# Substitutions in an antibody Fv against an archaeal PRC-barrel protein

Target, a PRC-barrel domain-containing protein from Archaea (possibly one domain of it): MNTDEERYEELFGKLVVNNYGRAIGLLEKLYIDRQTGMIKFLGVRLNNDAPEEIVSMFSVDDEGMLLVPKEYVLSMRDFVIIRTPRPEE

Starting binder, an antibody Fv made of a VH and a VL domain: VH: EVQLVESGGGLVQPGRSLTLSCGASGFTFSFHPMHWVRQAPGKGLEWVSGIYGGGRPMGYADSVKGRFIISRDNAKNSLYLHMRSLTAEDTALYYCAKDSFDRKRRRAFIAYWGQGTLVTVSS VL: QSVLTQPPSVSAAPGQKVAISCSGSTSDFGKRQVSWYQQFPGTAPKLLLYDTNQRPSGIPDRFSGSKSGTSATLGITGLQTGDEAVYFCSTFEVWEEVRLFGGGTKLTVL

Computed backbone of the complex, before any changes:
């Protein structure tokens, strides 16, 4: 029986985009609660040109990966789609 | 030059509410996480909460969870701490603090501190 | 609950050196950078070191930092009476997204 971790590992290397169509980077790491098996953060290696308004929402880990909380993940098909605030709102 | 000016402290009775403000200048406010750190008289530093530049709050100290709310208004270069259900244990000097978070540096740390605003909760 | 542990005090004579330790839990402390703050009586804290061992402009090189395992160390050489202060270590705990401070170490220069 697959866990969320095993499904997300098949997405490693896939493009991460926001809900307004901006490419952010690549999914490369997961932070997982060992007790529940649930993902807490996705680790995203940012593109050099990632918009500051997006990156200013989240922390980074010791390897410089952007830490996106799981509740910000909208879709995981061919892309990983994350929710970001509307720039003017 | 980075400047952080706290205000809103004072003497309040237990159970009441108070909002602290911090006016910031000398940097692009919306790019940087901000923090509230408090220090009770004669005690060490206690981190209260932080907020990312885009307005998403970080965690809260266990001692204030459910009672305090951090917020910011990037158009006004202002940081806020909304405190309710105050107790004597909340008596402290409250510092506004600027994080020097920078994704190119891959790290975050508190680089600048205000002078603090004193909150005294006394019955 | 994560904590950072520091000795409550250290002392040494002028010209000597001291080391101030900061010990964290094993969760993510070994992978996180540490910052150090200096606080003189009646003043706000001031950044002393960031990224474990980096000095901001204006901090002399007799202040140094290192980290090994779950412990970080602030080293001060050539002690001066003006170094008497309280020193705090700090790190960001990524899982809970909270910042931790050590309890502080009071340095006395004899």
């Amino acid at each position: 029986m697959n866990t969320d971790e095993e499904r997300y590992e098949e997405l490693f290397g896939k493009l991460v985009v926001n809900n307004y169509g901006r490419a952010i980077g690549l999914l490369e790491k997961l932070y997982i609660d060992r007790q529940t098996g649930m993902i807490k953060f996705l680790g995203v290696r940012l593109n050099n040109d990632a918009p500051e308004e997006i990156v200013s929402m989240f922390s980074v880990d010791d390897e410089g990966m952007l830490l996106v909380p799981k509740e910000y993940v909208l879709s995981m098909r061919d892309f990983v789609i994350i929710r970001t605030p509307r720039p003017e709102e | 030059e980075v400047q952080l000016v706290e205000s809103g402290g004072g003497l309040v009775q237990p159970g009441r509410s108070l909002t602290l403000s911090c006016g910031a200048s000398g940097f692009t406010f919306s790019f940087h996480p901000m923090h509230w750190v408090r220090q009770a008289p004669g005690k060490g530093l206690e981190w209260v909460s932080g907020i990312y530049g885009g307005g998403r709050p970080m965690g809260y100290a266990d001692s204030v969870k459910g009672r305090f709310i951090i917020s910011r208004d990037n158009a006004k270069n202002s940081l806020y701490l909304h405190m309710r259900s105050l107790t004597a244990e909340d008596t402290a000097l409250y510092y506004c603090a600027k994080d020097s978070f920078d994704r190119k540096r891959r790290r975050a740390f508190i680089a600048y501190w205000g002078q603090g605003t004193l909150v005294t909760v006394s019955s | 609950q994560s904590v950072l542990t520091q000795p409550p005090s250290v002392s040494a004579a002028p010209g000597q050196k001291v080391a101030i330790s900061c010990s964290g839990s094993t969760s993510d402390f070994g992978k996180r950078q540490v910052s150090w703050y200096q606080q003189f009586p009646g003043t706000a804290p001031k950044l002393l070191l960031y990224d474990t061992n980096q000095r901001p402009s204006g901090i002399p090189d007799r202040f140094s930092g290192s980290k090994s395992g779950t412990s970080a160390t602030l080293g001060i050489t050539g002690l001066q009476t003006g170094d008497e202060a309280v020193y705090f270590c700090s790190t960001f705990e990524v899982w809970e997204e909270v910042r931790l401070f050590g309890g502080g170490t009071k340095l006395t220069v004899l």

The PRC barrel is a small fold built mainly from β-strands. Every structure and every binding effect described here was computed from models, and none was measured.

Binder residues carry the prefix H: or L: for their chain, target residues carry none, and numbering runs sequentially along each chain. The site combined a helical stretch around Glu52 to Met57, the neighboring loop from Phe58 to Gly64, and strand residues including Tyr31, Lys40, Phe41 and Leu67. It therefore offered greasy side chains, acidic groups and exposed backbone.

In the starting model, CDR-H2 lay along Ser56 to Ser59. H:Gly53 and H:Gly54 paired backbone to backbone with Ser56, while H:Tyr52 covered Met57, Phe58 and Ser59. The arginine-rich CDR-H3 reached Asn48, Val55, Asp62 and Gly64. CDR-L3 covered the strands, with L:Trp95 against Tyr31, Ile32, Asp33 and Lys40. Each variant below was compared with the parent sequence, meaning the best design at that point.

## H:p.Tyr52Arg

The substitution H:p.Tyr52Arg, in CDR-H2, was predicted to be strongly harmful, and the parent sequence was kept. H:Tyr52 had rested against Met57, Phe58 and Ser59. With arginine there, the model no longer settled on a reliable placement, so no new contacts can be read. A likely reason is that a charged side chain was a poor replacement for an aromatic one beside Met57 and Phe58.

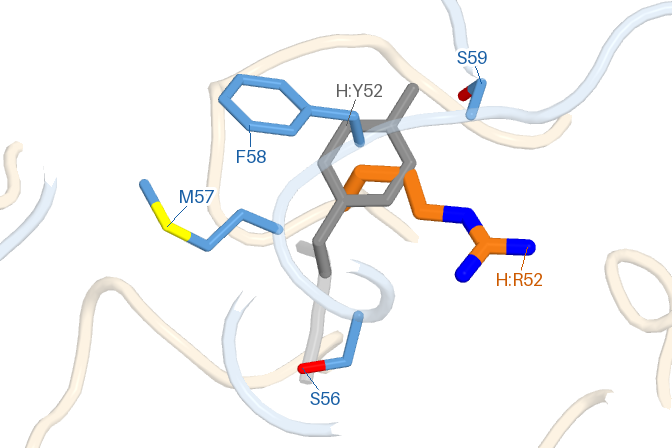
Close-up of H:p.Tyr52Arg, with the old side chain in gray, the new one in orange, and target residues Ser56, Met57, Phe58 and Ser59 in blue. Throughout, dashed lines are the polar contacts of just the one model drawn; only those that persist from model to model count as bonds in the text.

## L:p.Val94Glu/L:p.Glu97Gln

This CDR-L3 variant, L:p.Val94Glu/L:p.Glu97Gln, fell far behind in the prediction and was not carried forward. In the parent sequence, L:Val94 touched Leu67 and L:Glu97 lay against Phe41. Neither new side chain had a trustworthy position. Placing a negative charge near Leu67 may have hurt, but the two substitutions were made together, so their effects cannot be separated.

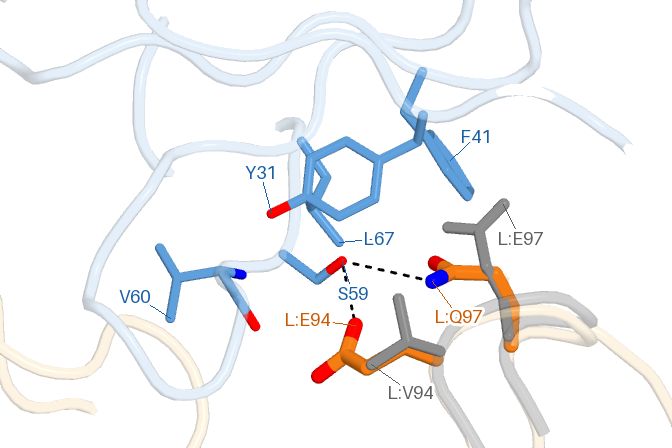
Close-up of L:p.Val94Glu/L:p.Glu97Gln, with target residues Tyr31, Phe41, Ser59, Val60 and Leu67.

## L:p.Trp95Leu

For L:p.Trp95Leu, in CDR-L3, predicted affinity was much higher, and this variant became the parent sequence. The tryptophan had covered Tyr31, Ile32, Asp33 and Lys40. Leucine kept Tyr31, added Phe41, and preserved the hydrogen bond from the binder's backbone to Lys40. On the heavy chain, H:Phe31 gained Glu53, H:Pro33 gained Ser56 and H:Arg56 gained Pro69. Perhaps the smaller side chain let the rest of the interface sit closer.

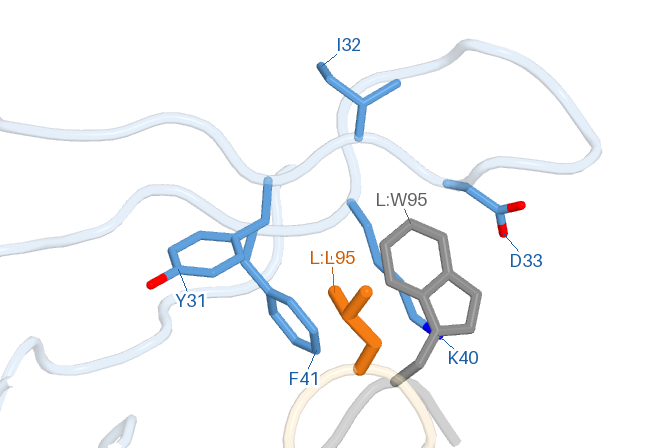
Close-up of L:p.Trp95Leu, with target residues Tyr31, Ile32, Asp33, Lys40 and Phe41.

## H:p.Phe31Pro/L:p.Arg32Val

The variant H:p.Phe31Pro/L:p.Arg32Val, changing CDR-H1 and CDR-L1, scored below the parent sequence, which stayed in place. H:Phe31 had lain against Glu52 and Glu53, whereas proline made only marginal contact with Glu52 and Ser56. L:Arg32 had formed a salt bridge with Asp62, and valine held nothing there. The binder also shifted on the target. Loss of the charge pair probably contributed, though this variant could not apportion the damage.

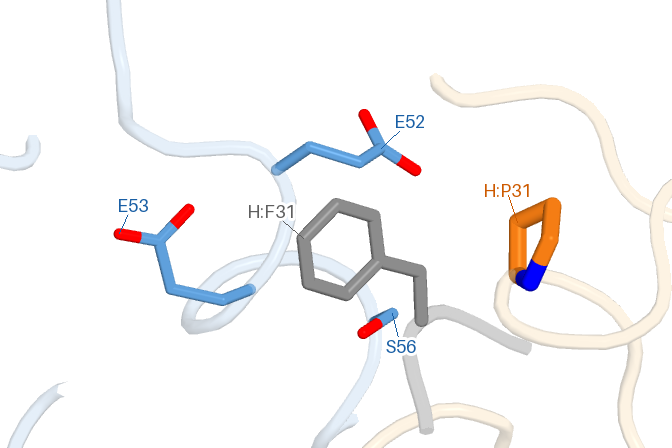
Close-up of H:p.Phe31Pro, with target residues Glu52, Glu53 and Ser56.

## H:p.Ser30Asn

H:p.Ser30Asn, a CDR-H1 substitution, was predicted to weaken binding, so it was dropped. The backbone of H:Ser30 had hydrogen-bonded to Ser56; asparagine was left with only a fleeting contact there. As the pose moved, H:Gly54 picked up backbone bonding to Ser56, but H:Arg103 lost its hydrogen bond to the backbone of Asn48 and H:Phe101 lost Val55. The larger side chain may have disturbed the close approach at Ser56.

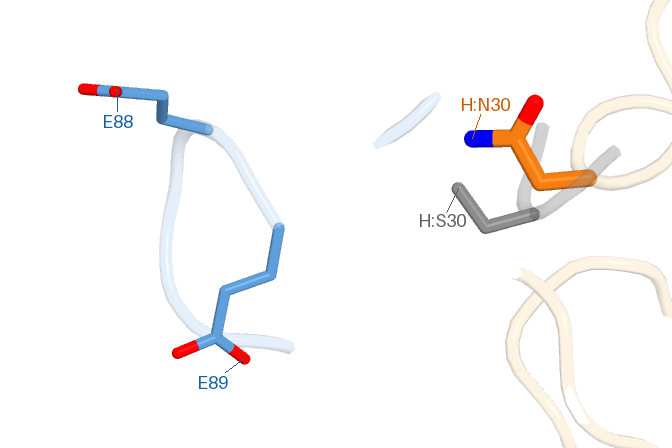
Close-up of H:p.Ser30Asn, with target residues Glu88 and Glu89.

## H:p.Phe101Tyr

In CDR-H3, H:p.Phe101Tyr was predicted to be harmless, with no real change in rank, and the parent sequence was retained. Phenylalanine had touched Val55 and Val60; tyrosine kept Val55 alone. The two side chains share an aromatic ring and differ by one hydroxyl, which may be why the swap mattered so little.

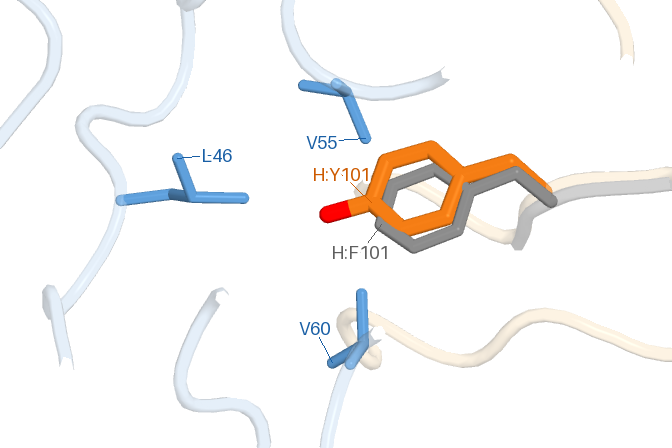
Close-up of H:p.Phe101Tyr, with target residues Leu46, Val55 and Val60.

## L:p.Lys31His/L:p.Arg32Tyr

The paired CDR-L1 variant L:p.Lys31His/L:p.Arg32Tyr came out behind in the prediction, leaving the parent sequence unchanged. Histidine actually gained contacts, with Tyr31 and Asp62, including hydrogen bonds to Asp62. Tyrosine gave up the Asp62 salt bridge of L:Arg32 for a hydrogen bond to the backbone of Val60. The pose shifted, and H:Phe31 and H:Pro33 lost contacts with Glu53 and Ser56. The new bonds evidently did not compensate in the model, perhaps because the arginine's charge pairing was gone.

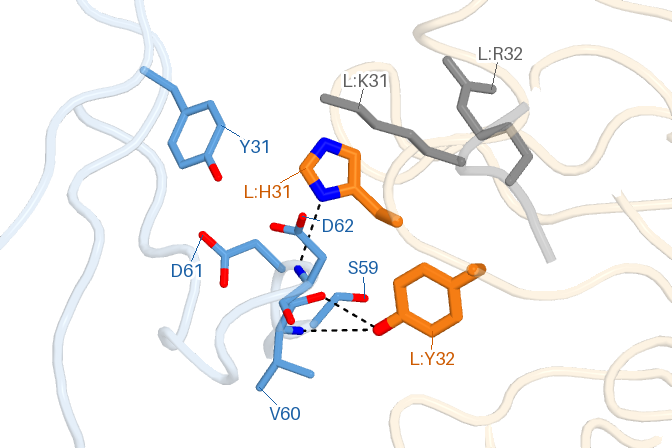
Close-up of L:p.Lys31His/L:p.Arg32Tyr, the old binder laid onto the new pose, with target residues Tyr31, Ser59, Val60, Asp61 and Asp62.

## H:p.Tyr52Val/H:p.Arg106Ile

Changing CDR-H2 and CDR-H3 together, H:p.Tyr52Val/H:p.Arg106Ile ranked level with the parent sequence and was not adopted. Valine still met Met57, Phe58 and Ser59. H:Arg106 had bonded to Asn48 and the backbone of Leu46, but it also sat near the like-charged Arg45. Isoleucine gave up those bonds and lay against Val60 instead. Relief from the repulsion may have offset the lost bonds, although the pose also shifted and the pair was not split.

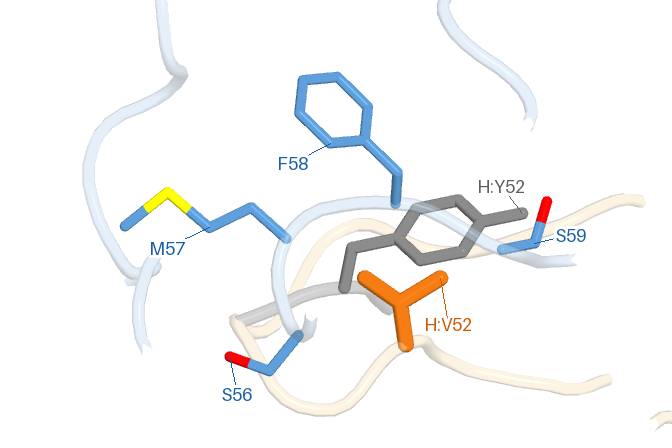
Close-up of H:p.Tyr52Val, with target residues Ser56, Met57, Phe58 and Ser59.

## H:p.Phe31Trp

H:p.Phe31Trp, in CDR-H1, made no appreciable difference to predicted affinity, and the parent sequence continued. Tryptophan rested on Glu52 and Glu53 just as phenylalanine had. Elsewhere, H:Arg103 gained a salt bridge with Glu52, while H:Arg106 lost its bond to Asn48 and H:Arg107 lost packing against Asp62. One large aromatic group had replaced another, consistent with a neutral result.

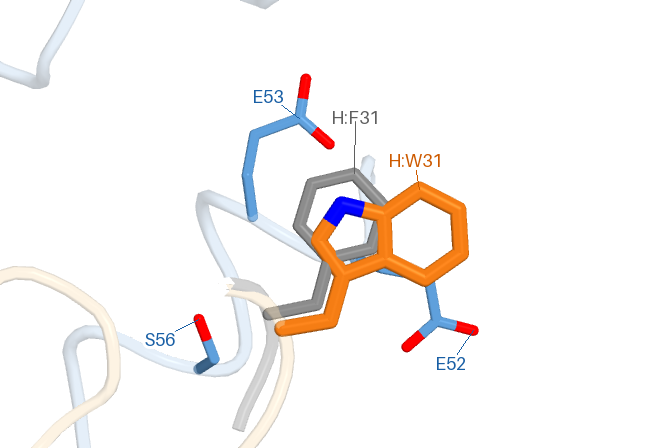
Close-up of H:p.Phe31Trp, with target residues Glu52, Glu53 and Ser56.

## H:p.Gly53Tyr

The CDR-H2 substitution H:p.Gly53Tyr was predicted to weaken binding severely, and it was discarded. H:Gly53 had paired backbone to backbone with Ser56. Tyrosine lost that pairing and lay instead against Met57, Tyr72, Thr84 and Pro85, in a shifted pose where H:Tyr52 no longer met Met57 or Ser59. A bulky side chain probably could not fit where glycine had allowed such close contact.

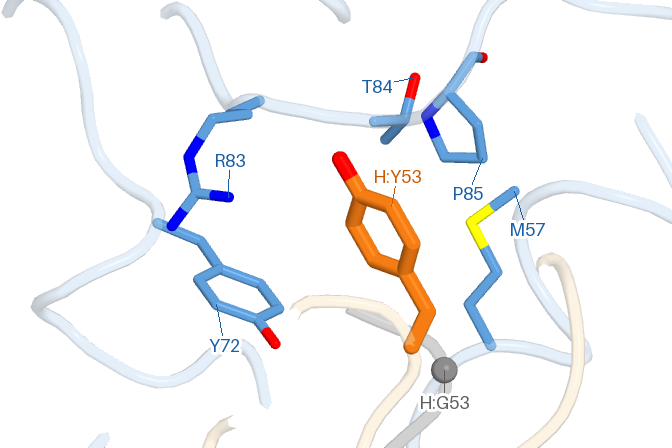
Close-up of H:p.Gly53Tyr, the old binder laid onto the new pose, with target residues Met57, Tyr72, Arg83, Thr84 and Pro85.

## L:p.Leu95Ala

With L:p.Leu95Ala, in CDR-L3, predicted affinity was lower, so leucine remained in the parent sequence. Alanine kept the backbone hydrogen bond to Lys40 but lost the side-chain contacts with Tyr31 and Phe41. H:Arg56 and H:Arg106 also lost hydrogen bonds, to the backbone of Met57 and to Asn48. Alanine was probably too small to cover the two aromatic residues.

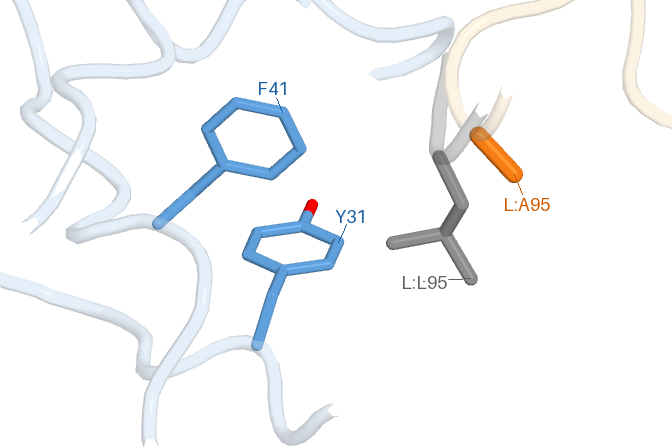
Close-up of L:p.Leu95Ala, with target residues Tyr31 and Phe41.

## L:p.Arg32His

L:p.Arg32His, in CDR-L1, scored below the parent sequence and went no further. The salt bridge to Asp62 disappeared, and histidine made no lasting contact of its own. H:Arg107 also lost its hold on Asp62, and H:Arg106 its bond to Asn48. Histidine is shorter than arginine and often uncharged, which may explain why it could not stand in.

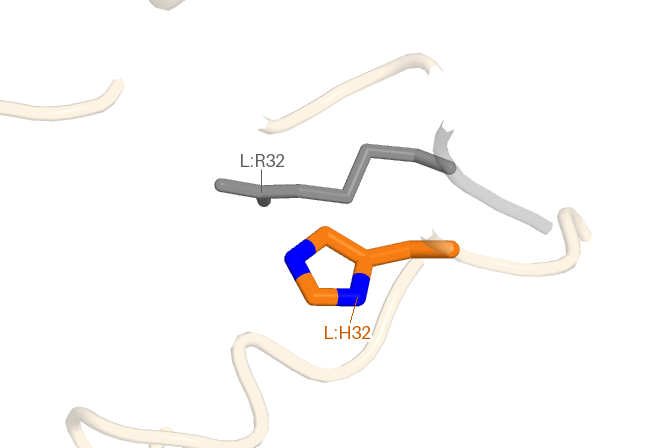
Close-up of L:p.Arg32His, the old binder laid onto the new pose, with no target residue close enough to be drawn.

## L:p.Arg32Ser

At the same position, L:p.Arg32Ser was predicted to be severely harmful, and the parent sequence kept its arginine. Serine left Asp62 without its salt-bridge partner and found no stable contact. H:Arg103 gained Leu46 and Val55, but H:Arg106 lost its hydrogen bonds to Asn48 and the backbone of Leu46. The short, neutral side chain presumably could not replace the charge pairing.

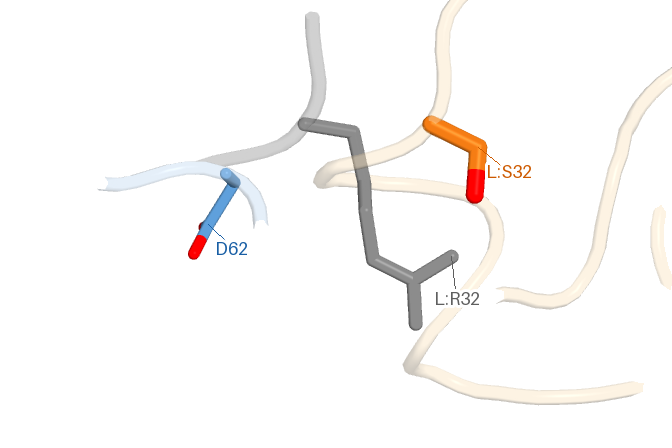
Close-up of L:p.Arg32Ser, with target residue Asp62.

## H:p.Tyr52Trp/L:p.Phe92Leu

The variant H:p.Tyr52Trp/L:p.Phe92Leu, spanning CDR-H2 and CDR-L3, ranked far behind in the prediction and was rejected. Tryptophan held Met57 and Ser59 but lost Phe58, while leucine lost the contact that L:Phe92 had made with Ser59. The pose shifted, and H:Phe101 came away from Val55. Reduced aromatic coverage by the light chain may have played a part, but the contacts do not show which substitution did more.

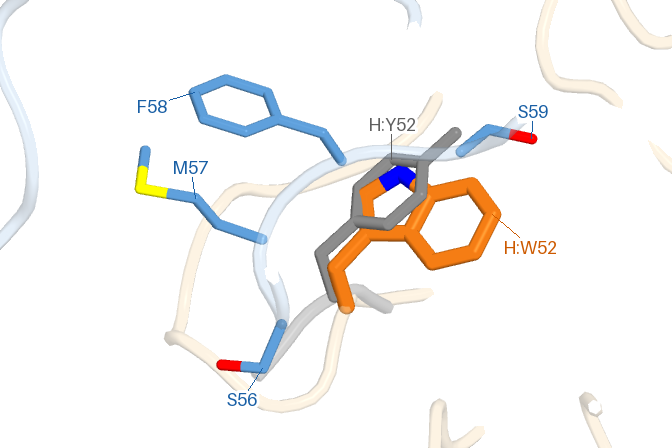
Close-up of H:p.Tyr52Trp, with target residues Ser56, Met57, Phe58 and Ser59.

## H:p.Ala108Arg

H:p.Ala108Arg, in CDR-H3, was predicted to strengthen binding, and it was carried forward into the parent sequence. Alanine had made only slight contact with Val60. The arginine side chain hydrogen-bonded to the backbone of Val55, and H:Arg103 gained a salt bridge with Glu52. These gains came despite lost contacts between H:Pro33 and Ser56 and between H:Arg107 and Asp62. The longer, polar side chain plausibly helped by reaching backbone that alanine could not.

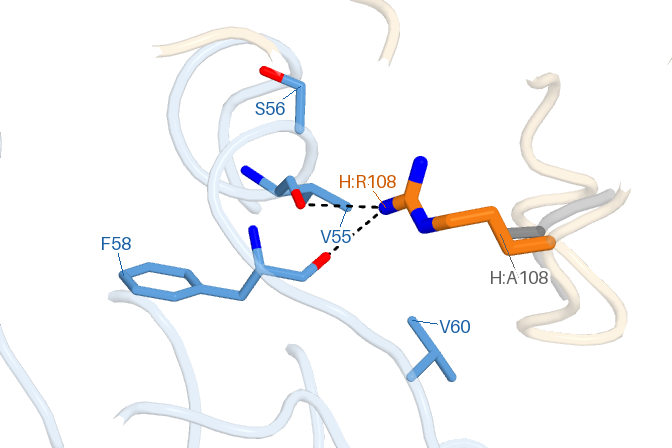
Close-up of H:p.Ala108Arg, with target residues Val55, Ser56, Phe58 and Val60.

## H:p.Ser30Thr/H:p.Arg107Gly

For H:p.Ser30Thr/H:p.Arg107Gly, in CDR-H1 and CDR-H3, predicted affinity was far lower, and the parent sequence stood. Threonine kept only a weak touch on Ser56 in place of the backbone hydrogen bond. Glycine, having no side chain, could not reproduce the bond from H:Arg107 to the backbone of Asp62. H:Phe101 also lost Leu46, Val55 and Val60. Both changes removed polar contacts, and their shares remain unknown.

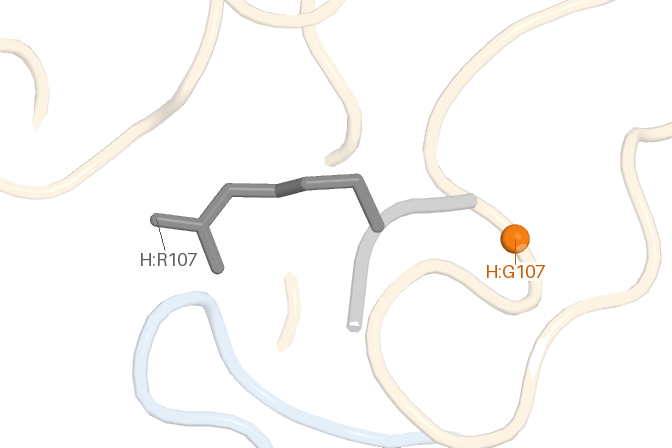
Close-up of H:p.Arg107Gly, the old binder laid onto the new pose, with no target residue close enough to be drawn.

## H:p.Arg56Asn

H:p.Arg56Asn, in CDR-H2, was predicted to be highly damaging and was not kept. The arginine had hydrogen-bonded to the backbone of Met57 and lain along Pro69 and Tyr72. Asparagine managed only a hydrogen bond to Tyr72. The shorter side chain probably could not span the same surface.

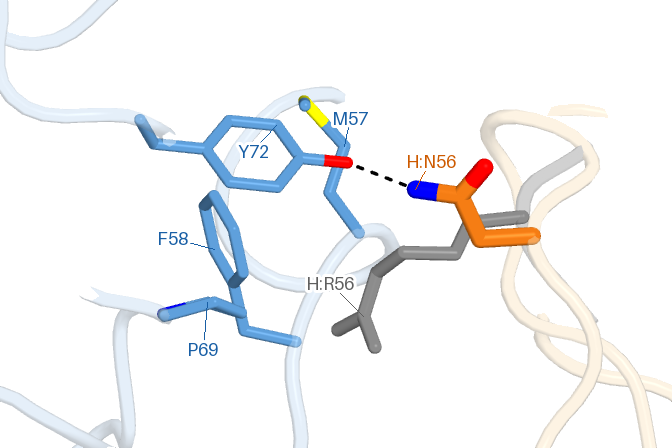
Close-up of H:p.Arg56Asn, with target residues Met57, Phe58, Pro69 and Tyr72.

## H:p.Tyr52Gly/L:p.Leu95Met

H:p.Tyr52Gly/L:p.Leu95Met, pairing CDR-H2 with CDR-L3, came out ahead in the prediction and became the parent sequence. Glycine gave up most of the tyrosine's contact with Met57, Phe58 and Ser59. Nearby, H:Arg56 gained Phe58 and H:Pro33 regained Ser56. Methionine kept Tyr31 and the backbone hydrogen bond to Lys40, exchanging Phe41 for Asp33 and the side chain of Lys40. Removing the tyrosine may have made room for its neighbors, but the improvement belongs to the pair.

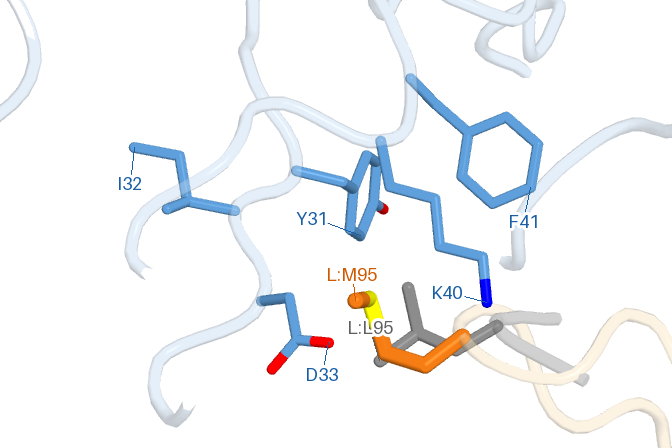
Close-up of H:p.Tyr52Gly/L:p.Leu95Met at L:95, with target residues Tyr31, Ile32, Asp33, Lys40 and Phe41.

## The final design

The best design overall combined H:p.Tyr52Gly, H:p.Ala108Arg and L:p.Trp95Met relative to the start, and its predicted affinity was far higher: VH: EVQLVESGGGLVQPGRSLTLSCGASGFTFSFHPMHWVRQAPGKGLEWVSGIGGGGRPMGYADSVKGRFIISRDNAKNSLYLHMRSLTAEDTALYYCAKDSFDRKRRRRFIAYWGQGTLVTVSS VL: QSVLTQPPSVSAAPGQKVAISCSGSTSDFGKRQVSWYQQFPGTAPKLLLYDTNQRPSGIPDRFSGSKSGTSATLGITGLQTGDEAVYFCSTFEVMEEVRLFGGGTKLTVL

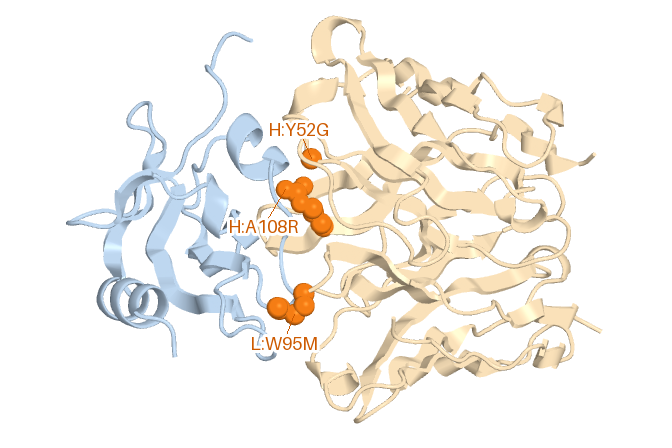
The whole final complex, with the target in pale blue, the binder in pale orange, and side chains that differ from the start as orange spheres.

## What this target wants from a binder

The predictions favor a close backbone approach to Ser56. Glycine suits H:53, where tyrosine was severely harmful, and serine suits H:30, where asparagine alone was worse. Beside it, H:56 calls for arginine, long enough to reach the Met57 backbone and cover Pro69 and Tyr72.

On the acidic side of the site, L:32 favors arginine to pair with Asp62. Histidine and serine each lowered the predicted affinity alone, and valine and tyrosine did so in pairs. In CDR-H3, arginine at H:108 is favored for reaching the Val55 backbone. H:Arg107 may matter too, but it was tested only alongside another change. The role of H:Arg106 is less certain, since isoleucine was tolerated in a pair.

Against the strands, L:95 favors a medium-sized, flexible, greasy side chain. Leucine was predicted to be better than either tryptophan or alanine, and methionine did well in a pair. Aromatic residues suit H:31, where phenylalanine and tryptophan ranked alike, and H:101, where phenylalanine and tyrosine did.

H:52 does not appear to need a large side chain: valine and glycine were acceptable in pairs, whereas arginine alone was strongly disfavored. It also seems prudent to avoid adding negative charge near Leu67 or trimming L:Phe92, though both warnings come from paired substitutions.